Substitutions in a minibinder against a Bacteroidota acetyltransferase

The starting design is a 64-residue minibinder that rests its beta sheet against strands and loops of an acetyltransferase from Bacteroidota. All structures and binding outcomes here are computed, and none has been measured.

Target: MSIINVIRQSRDLLLRKVLYRRYDIAKGFHAGLRVRIWGRQKVVIGRNFYIGRDSFIEADVIIGNNVMFGNRVAIIGRYDHHYQKAGIPIRLAEQIRDPAYNWKGLGMVTIIEDDVWIGYGSTVLCGVKIGEGSIIGAGSLVTKDVEPYSIYAGVPARKVRSRFDEPLDLQTHLKLVQSKYYGKL

Starting design: FRSRSVYIKKGGINYRLDTKAFLNDKDERVYYIYMIDLELGLVVAVYDFSNEADLDAKVEELQQ

The binder's second strand forms salt bridges: Arg16 with target Asp145, Asp18 with target Lys129, and Lys20 with target Glu113 and Asp114. On its third strand, Tyr32 and Tyr34 cover target Ile62 and Ile111. On its fourth, Val43 hydrogen-bonds backbone to backbone with target Gly127. Substitutions are always in the binder, and each mutant is built on the incumbent, the best design so far.

With glutamate in place of Arg16, the predicted hold on the target is looser than the starting design's. No reliable pose emerges, but the reversal presumably turns attraction to target Asp145 into repulsion.

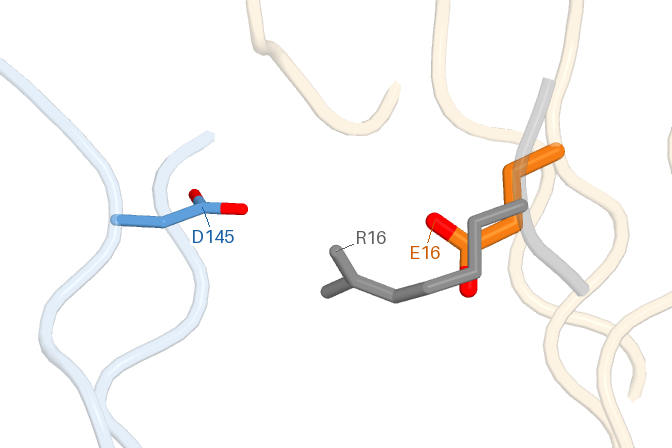
Glutamate (orange) in place of Arg16 (gray), near target Asp145 (blue). Here and below, any dashes link polar atoms that lie close in one sampled model; the text counts only contacts that most of the models share.

With phenylalanine in place of Val46, the modelled binder underperforms the incumbent. This fourth-strand valine rests on target Val109. A ring may be too bulky there, though the mutant's placement is too uncertain to tell.

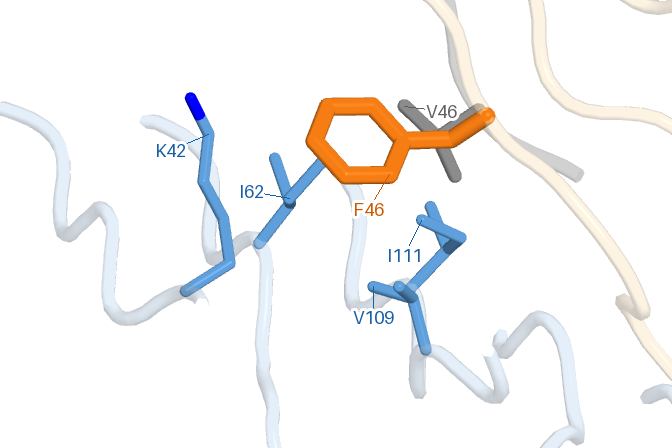
Phenylalanine in place of Val46, with target Ile62, Val109 and Ile111.

Threonine in place of Leu42 produces far weaker predicted binding. The leucine, also on the fourth strand, lies against target Arg78 and Gly127. The mutant has no dependable pose; a shorter, polar side chain probably covers that surface poorly.

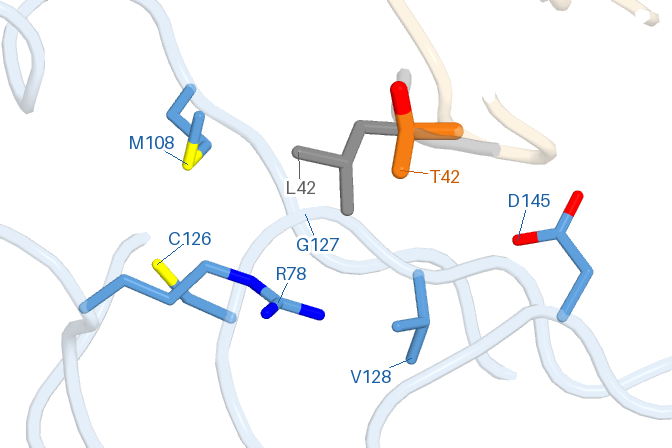
Threonine in place of Leu42, with target Arg78 and Gly127.

Incorporating valine in place of Leu42 is expected to reduce affinity. Again the pose is unresolved. Since valine is nonpolar, leucine's reach toward target Arg78 seems to matter along with its hydrophobicity.

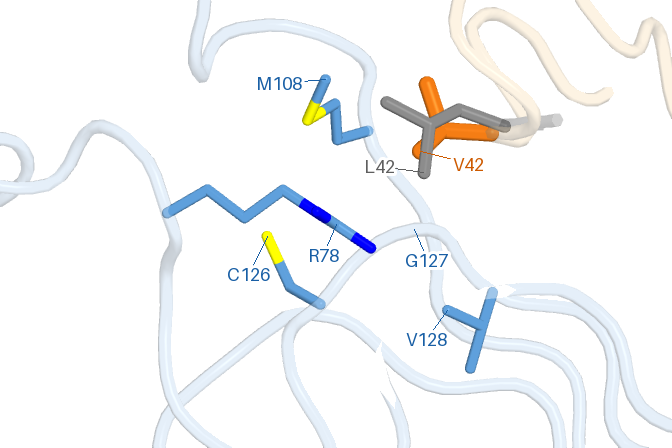
Valine in place of Leu42, with target Arg78, Gly127 and Val128.

Judged against the incumbent, the mutant with serine in place of Asp25 has a far firmer predicted hold. The loop aspartate sits close to the like charge of target Asp24. Serine instead nestles against that residue and hydrogen-bonds to it, with backbone bonding too, so repulsion apparently gives way to attraction. Binder Ala21 also gains contact with target Leu185. Ser25 is carried forward.

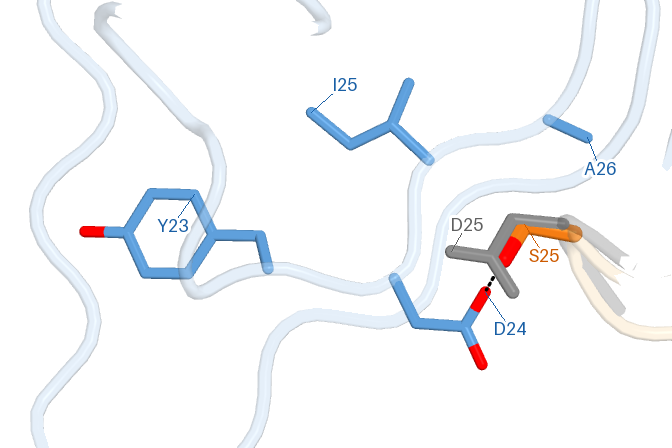
Serine in place of Asp25, with target Tyr23 through Ala26.

With valine in place of Tyr32, aspartate in place of Tyr34 and tyrosine in place of Leu42, the binder is predicted to fall far short of the incumbent. The original side chains cover target Ile62, Ile111, Lys129, Arg78 and Val128. The mutant cannot be placed reliably, and no single substitution can be blamed.

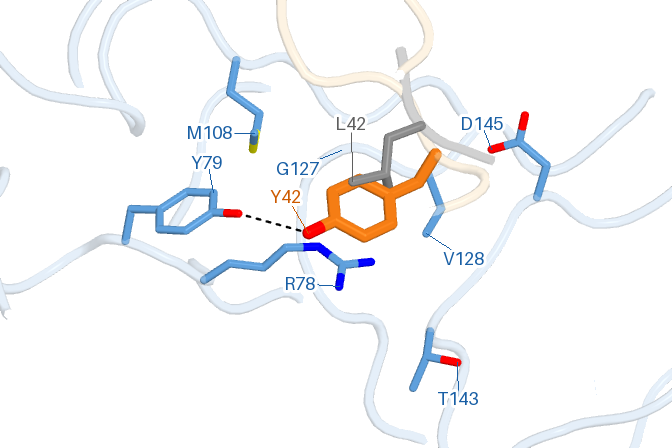
Tyrosine in place of Leu42, with target Arg78 and Val128.

Isoleucine in place of Leu23, alanine in place of Asp27 and serine in place of Leu42 produce weaker computed binding. Ile23 leaves target Leu185 and only grazes target Arg47, whose salt bridge to position 27 disappears. Ser42 meets target Met108 and Gly127 instead of Arg78 and Val128. Contacts rearrange elsewhere too, so the cause is not isolated.

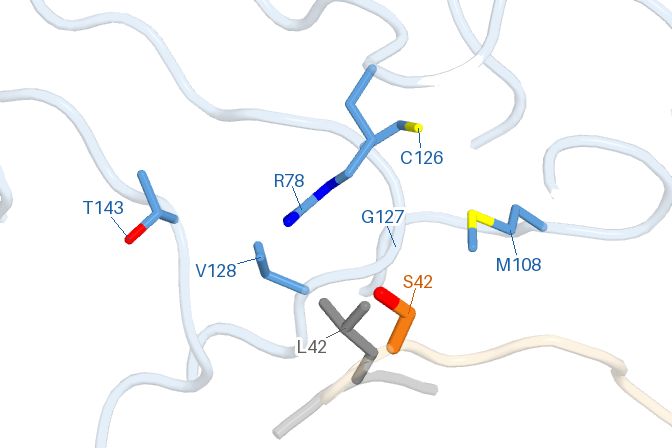
Serine in place of Leu42, with target Arg78, Met108 and Gly127.

Incorporating asparagine in place of Arg16 lowers predicted affinity. It removes a like charge near target Lys129, but also the salt bridge to target Asp145, and makes no lasting contact as the binder shifts. Taken with the glutamate mutant, this suggests that the bridge outweighs the repulsion.

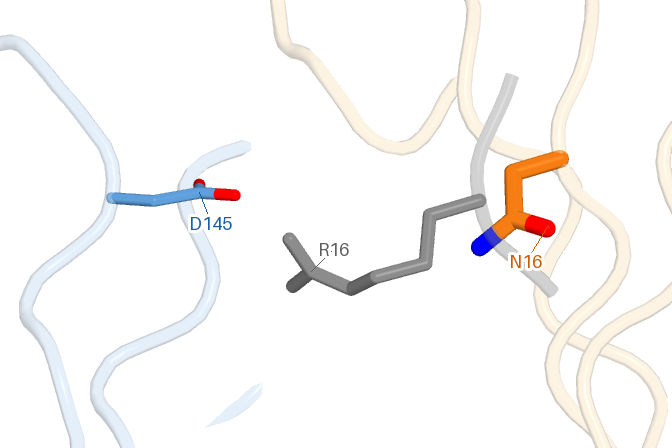
Asparagine in place of Arg16, with target Asp145.

The mutant with proline in place of both Arg29 and Val43, and leucine in place of Asp56, has a far looser modelled hold than the incumbent. No trustworthy pose remains. Proline lacks an amide hydrogen and distorts strands, so it could disrupt Val43's pairing with target Gly127. However, Arg29's hydrogen bond to target Leu185 is also at stake, and the helical position 56, which has no stable target contact, could affect folding.

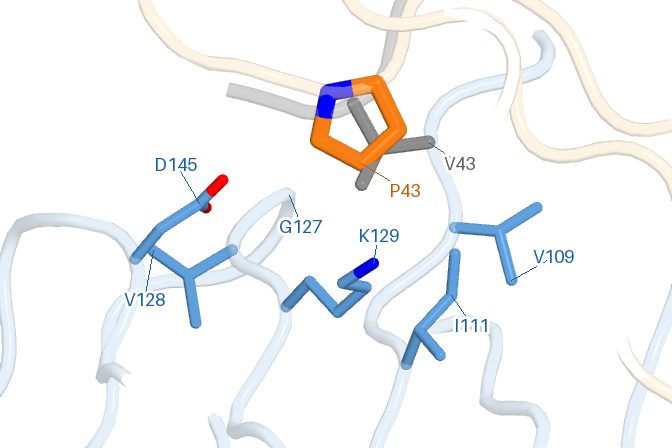
Proline in place of Val43, with target Gly127 and Lys129.

With isoleucine in place of Tyr34, the binder is computed to trail the incumbent. Isoleucine still touches target Ile111 but no longer Lys129, and binder Lys20 loses its bridge to target Asp114. The longer ring appears better able to span this patch.

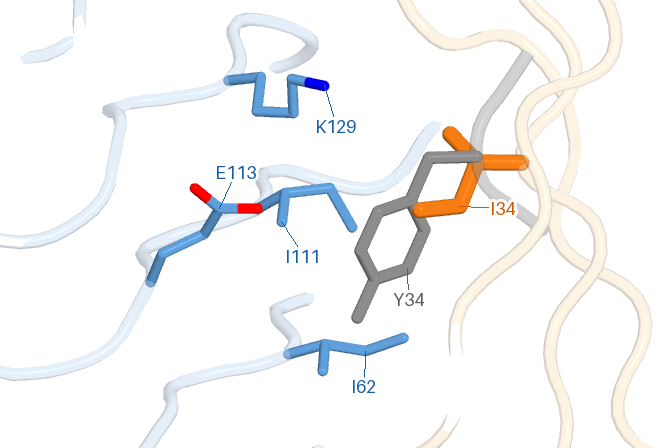
Isoleucine in place of Tyr34, with target Ile111 and Lys129.

What glutamine in place of Phe22 produces is tighter predicted binding. The second-strand phenylalanine lies over target Val44, Gly46 and Gly64, whereas glutamine hydrogen-bonds to the backbone of target Ile63. Glycines leave backbone accessible, which may suit an amide better than a ring. Binder Asp27 also picks up a salt bridge to target Lys27. Gln22 joins the incumbent.

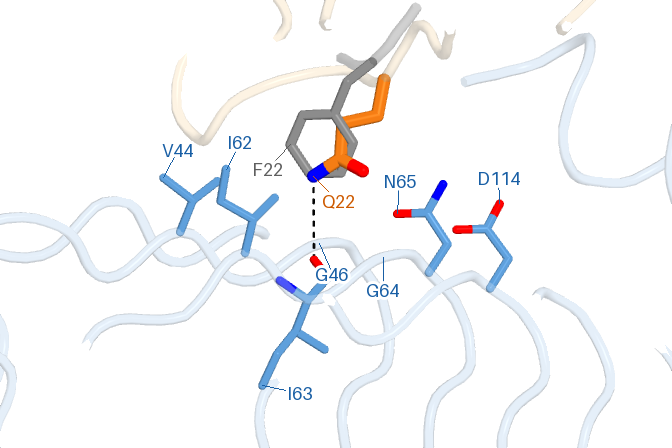
Glutamine in place of Phe22, with target Val44, Ile63 and Gly64.

Incorporating methionine in place of Arg29, glutamate in place of Asp48 and lysine in place of Asn51 is expected to boost affinity. Position 29 gives up a marginal contact with target Leu185, either acid at 48 pairs with target Lys42, and loop position 51 has no persistent partner before or after. These contacts do not explain the gain. All three substitutions are kept.

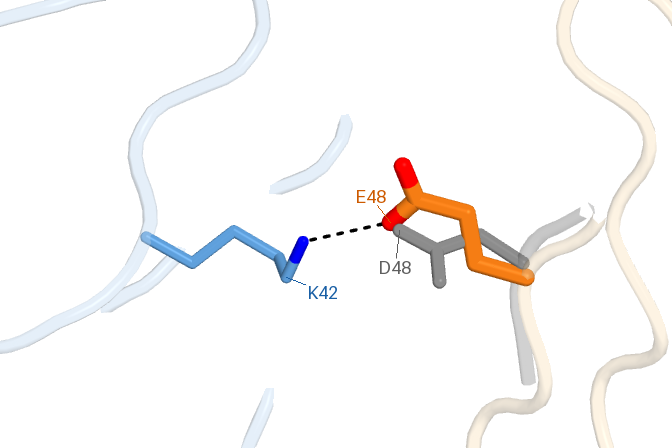
Glutamate in place of Asp48, with target Lys42.

Judged against this incumbent, the mutant with asparagine in place of Ile36 has a far looser predicted hold. The third-strand isoleucine only brushes target Lys129 and Asp145, and asparagine engages neither. Yet binder Arg16 and Lys20 lose their bridges to target Asp145 and Asp114, suggesting that a nonpolar residue here supports the neighbouring strand.

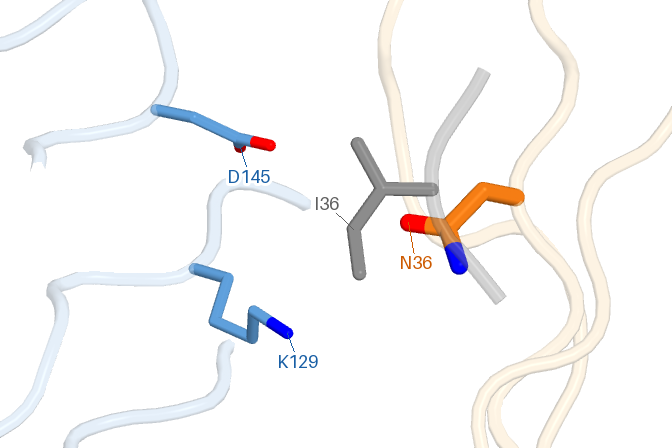
Asparagine in place of Ile36, with target Lys129 and Asp145.

With isoleucine in place of Tyr32, the modelled binder underperforms the incumbent by a wide margin. Contact with target Ile62 vanishes, as does binder Gln22's hydrogen bond to target Ile63. Isoleucine probably lacks the ring's reach.

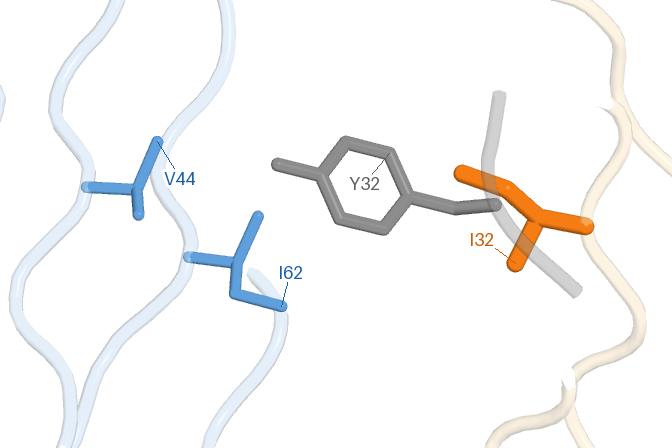
Isoleucine in place of Tyr32, with target Val44 and Ile62.

Aspartate in place of Tyr34, this time alone, produces far weaker computed binding. Tyrosine spans target Ile62, Ile111 and Lys129. Aspartate keeps target Ile111 and forms a salt bridge with Lys129, but leaves Ile62 and sits near the target's Glu113. Lost packing and charge repulsion likely outweigh the new bridge.

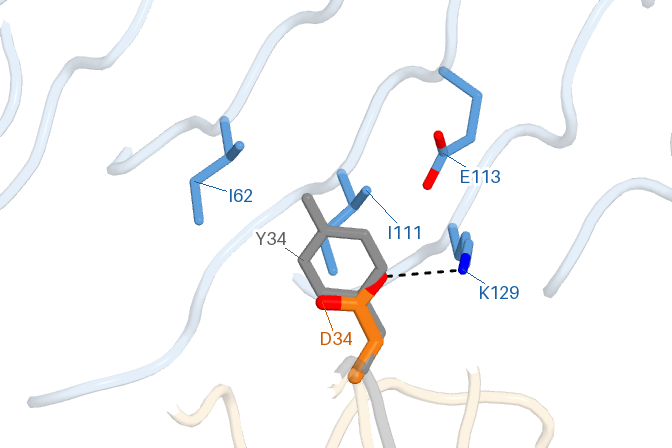
Aspartate in place of Tyr34, with target Ile111, Glu113 and Lys129.

Incorporating arginine in place of Asn24, histidine in place of Ser25 and tryptophan in place of Leu40 sharply reduces predicted affinity. Arg24 turns a faint contact with target Asp24 into a salt bridge. His25 still hydrogen-bonds to that aspartate but loses serine's backbone bond, and position 40 skims target Lys144 either way. Contacts with target Glu113, Ile63 and Lys27 are lost elsewhere, which may account for the combined cost.

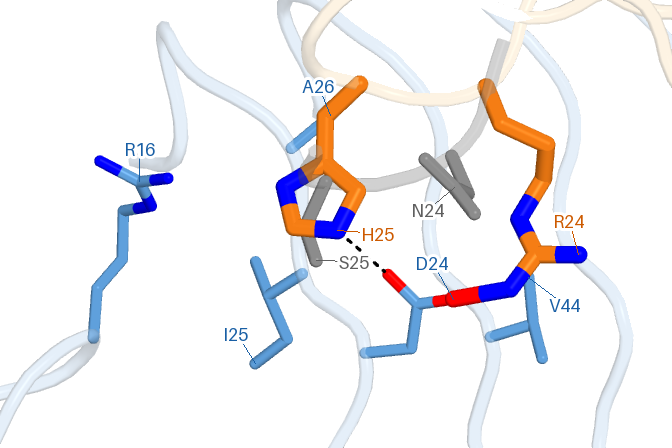
Arginine in place of Asn24 and histidine in place of Ser25, with target Asp24, Ala26 and Val44.

With valine in place of Ile36, the predicted hold is about as firm as the incumbent's. Valine settles against target Lys129 and Asp145, which isoleucine touches lightly. Both are nonpolar and beta-branched, plausibly the qualities that asparagine lacks here. Ile36 stays.

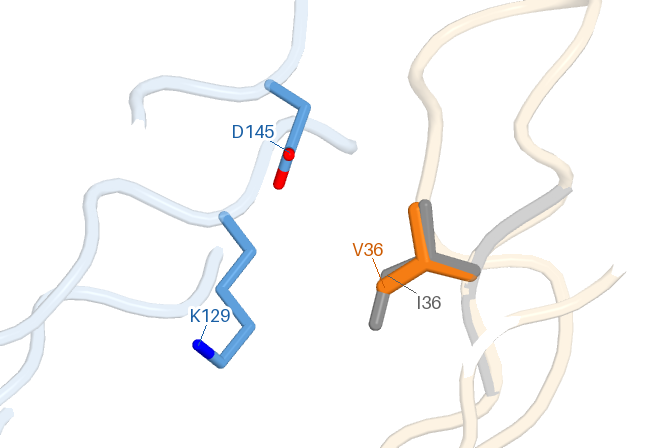
Valine in place of Ile36, with target Lys129 and Asp145.

The best design overall carries Gln22, Ser25, Met29, Glu48 and Lys51. Its interface is modelled with confidence, and it is predicted to bind far better than the start.

Final design: FRSRSVYIKKGGINYRLDTKAQLNSKDEMVYYIYMIDLELGLVVAVYEFSKEADLDAKVEELQQ

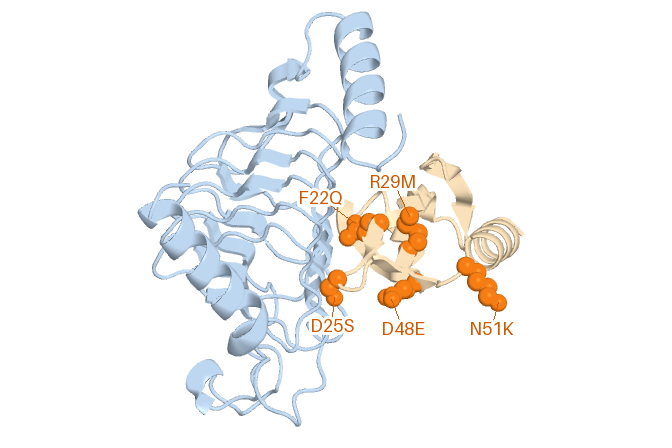
The final complex, with the target pale blue, the binder pale orange and side chains that differ from the start as orange spheres.

Against this target, the predictions favor a sheet with aromatic residues at binder positions 32 and 34 over target Ile62 and Ile111, leucine at 42 against target Arg78, and a compact valine at 46. They favor a branched nonpolar residue at 36 and a long positive side chain at 16 for target Asp145. The best model also retains Val43's backbone pairing with target Gly127 and salt bridges from binder Asp18, Lys20, Asp27 and Glu48. Neutral hydrogen-bonding groups are preferred at 22 and 25: glutamine for the backbone of target Ile63, and serine for target Asp24.

The predictions disfavor acids facing target Asp24, Glu113 or Asp145, shorter side chains at binder positions 16, 32, 34 and 42, a polar amide at 36 and a bulky ring at 46. Strand prolines also look unfavorable, though they are tested only in combination.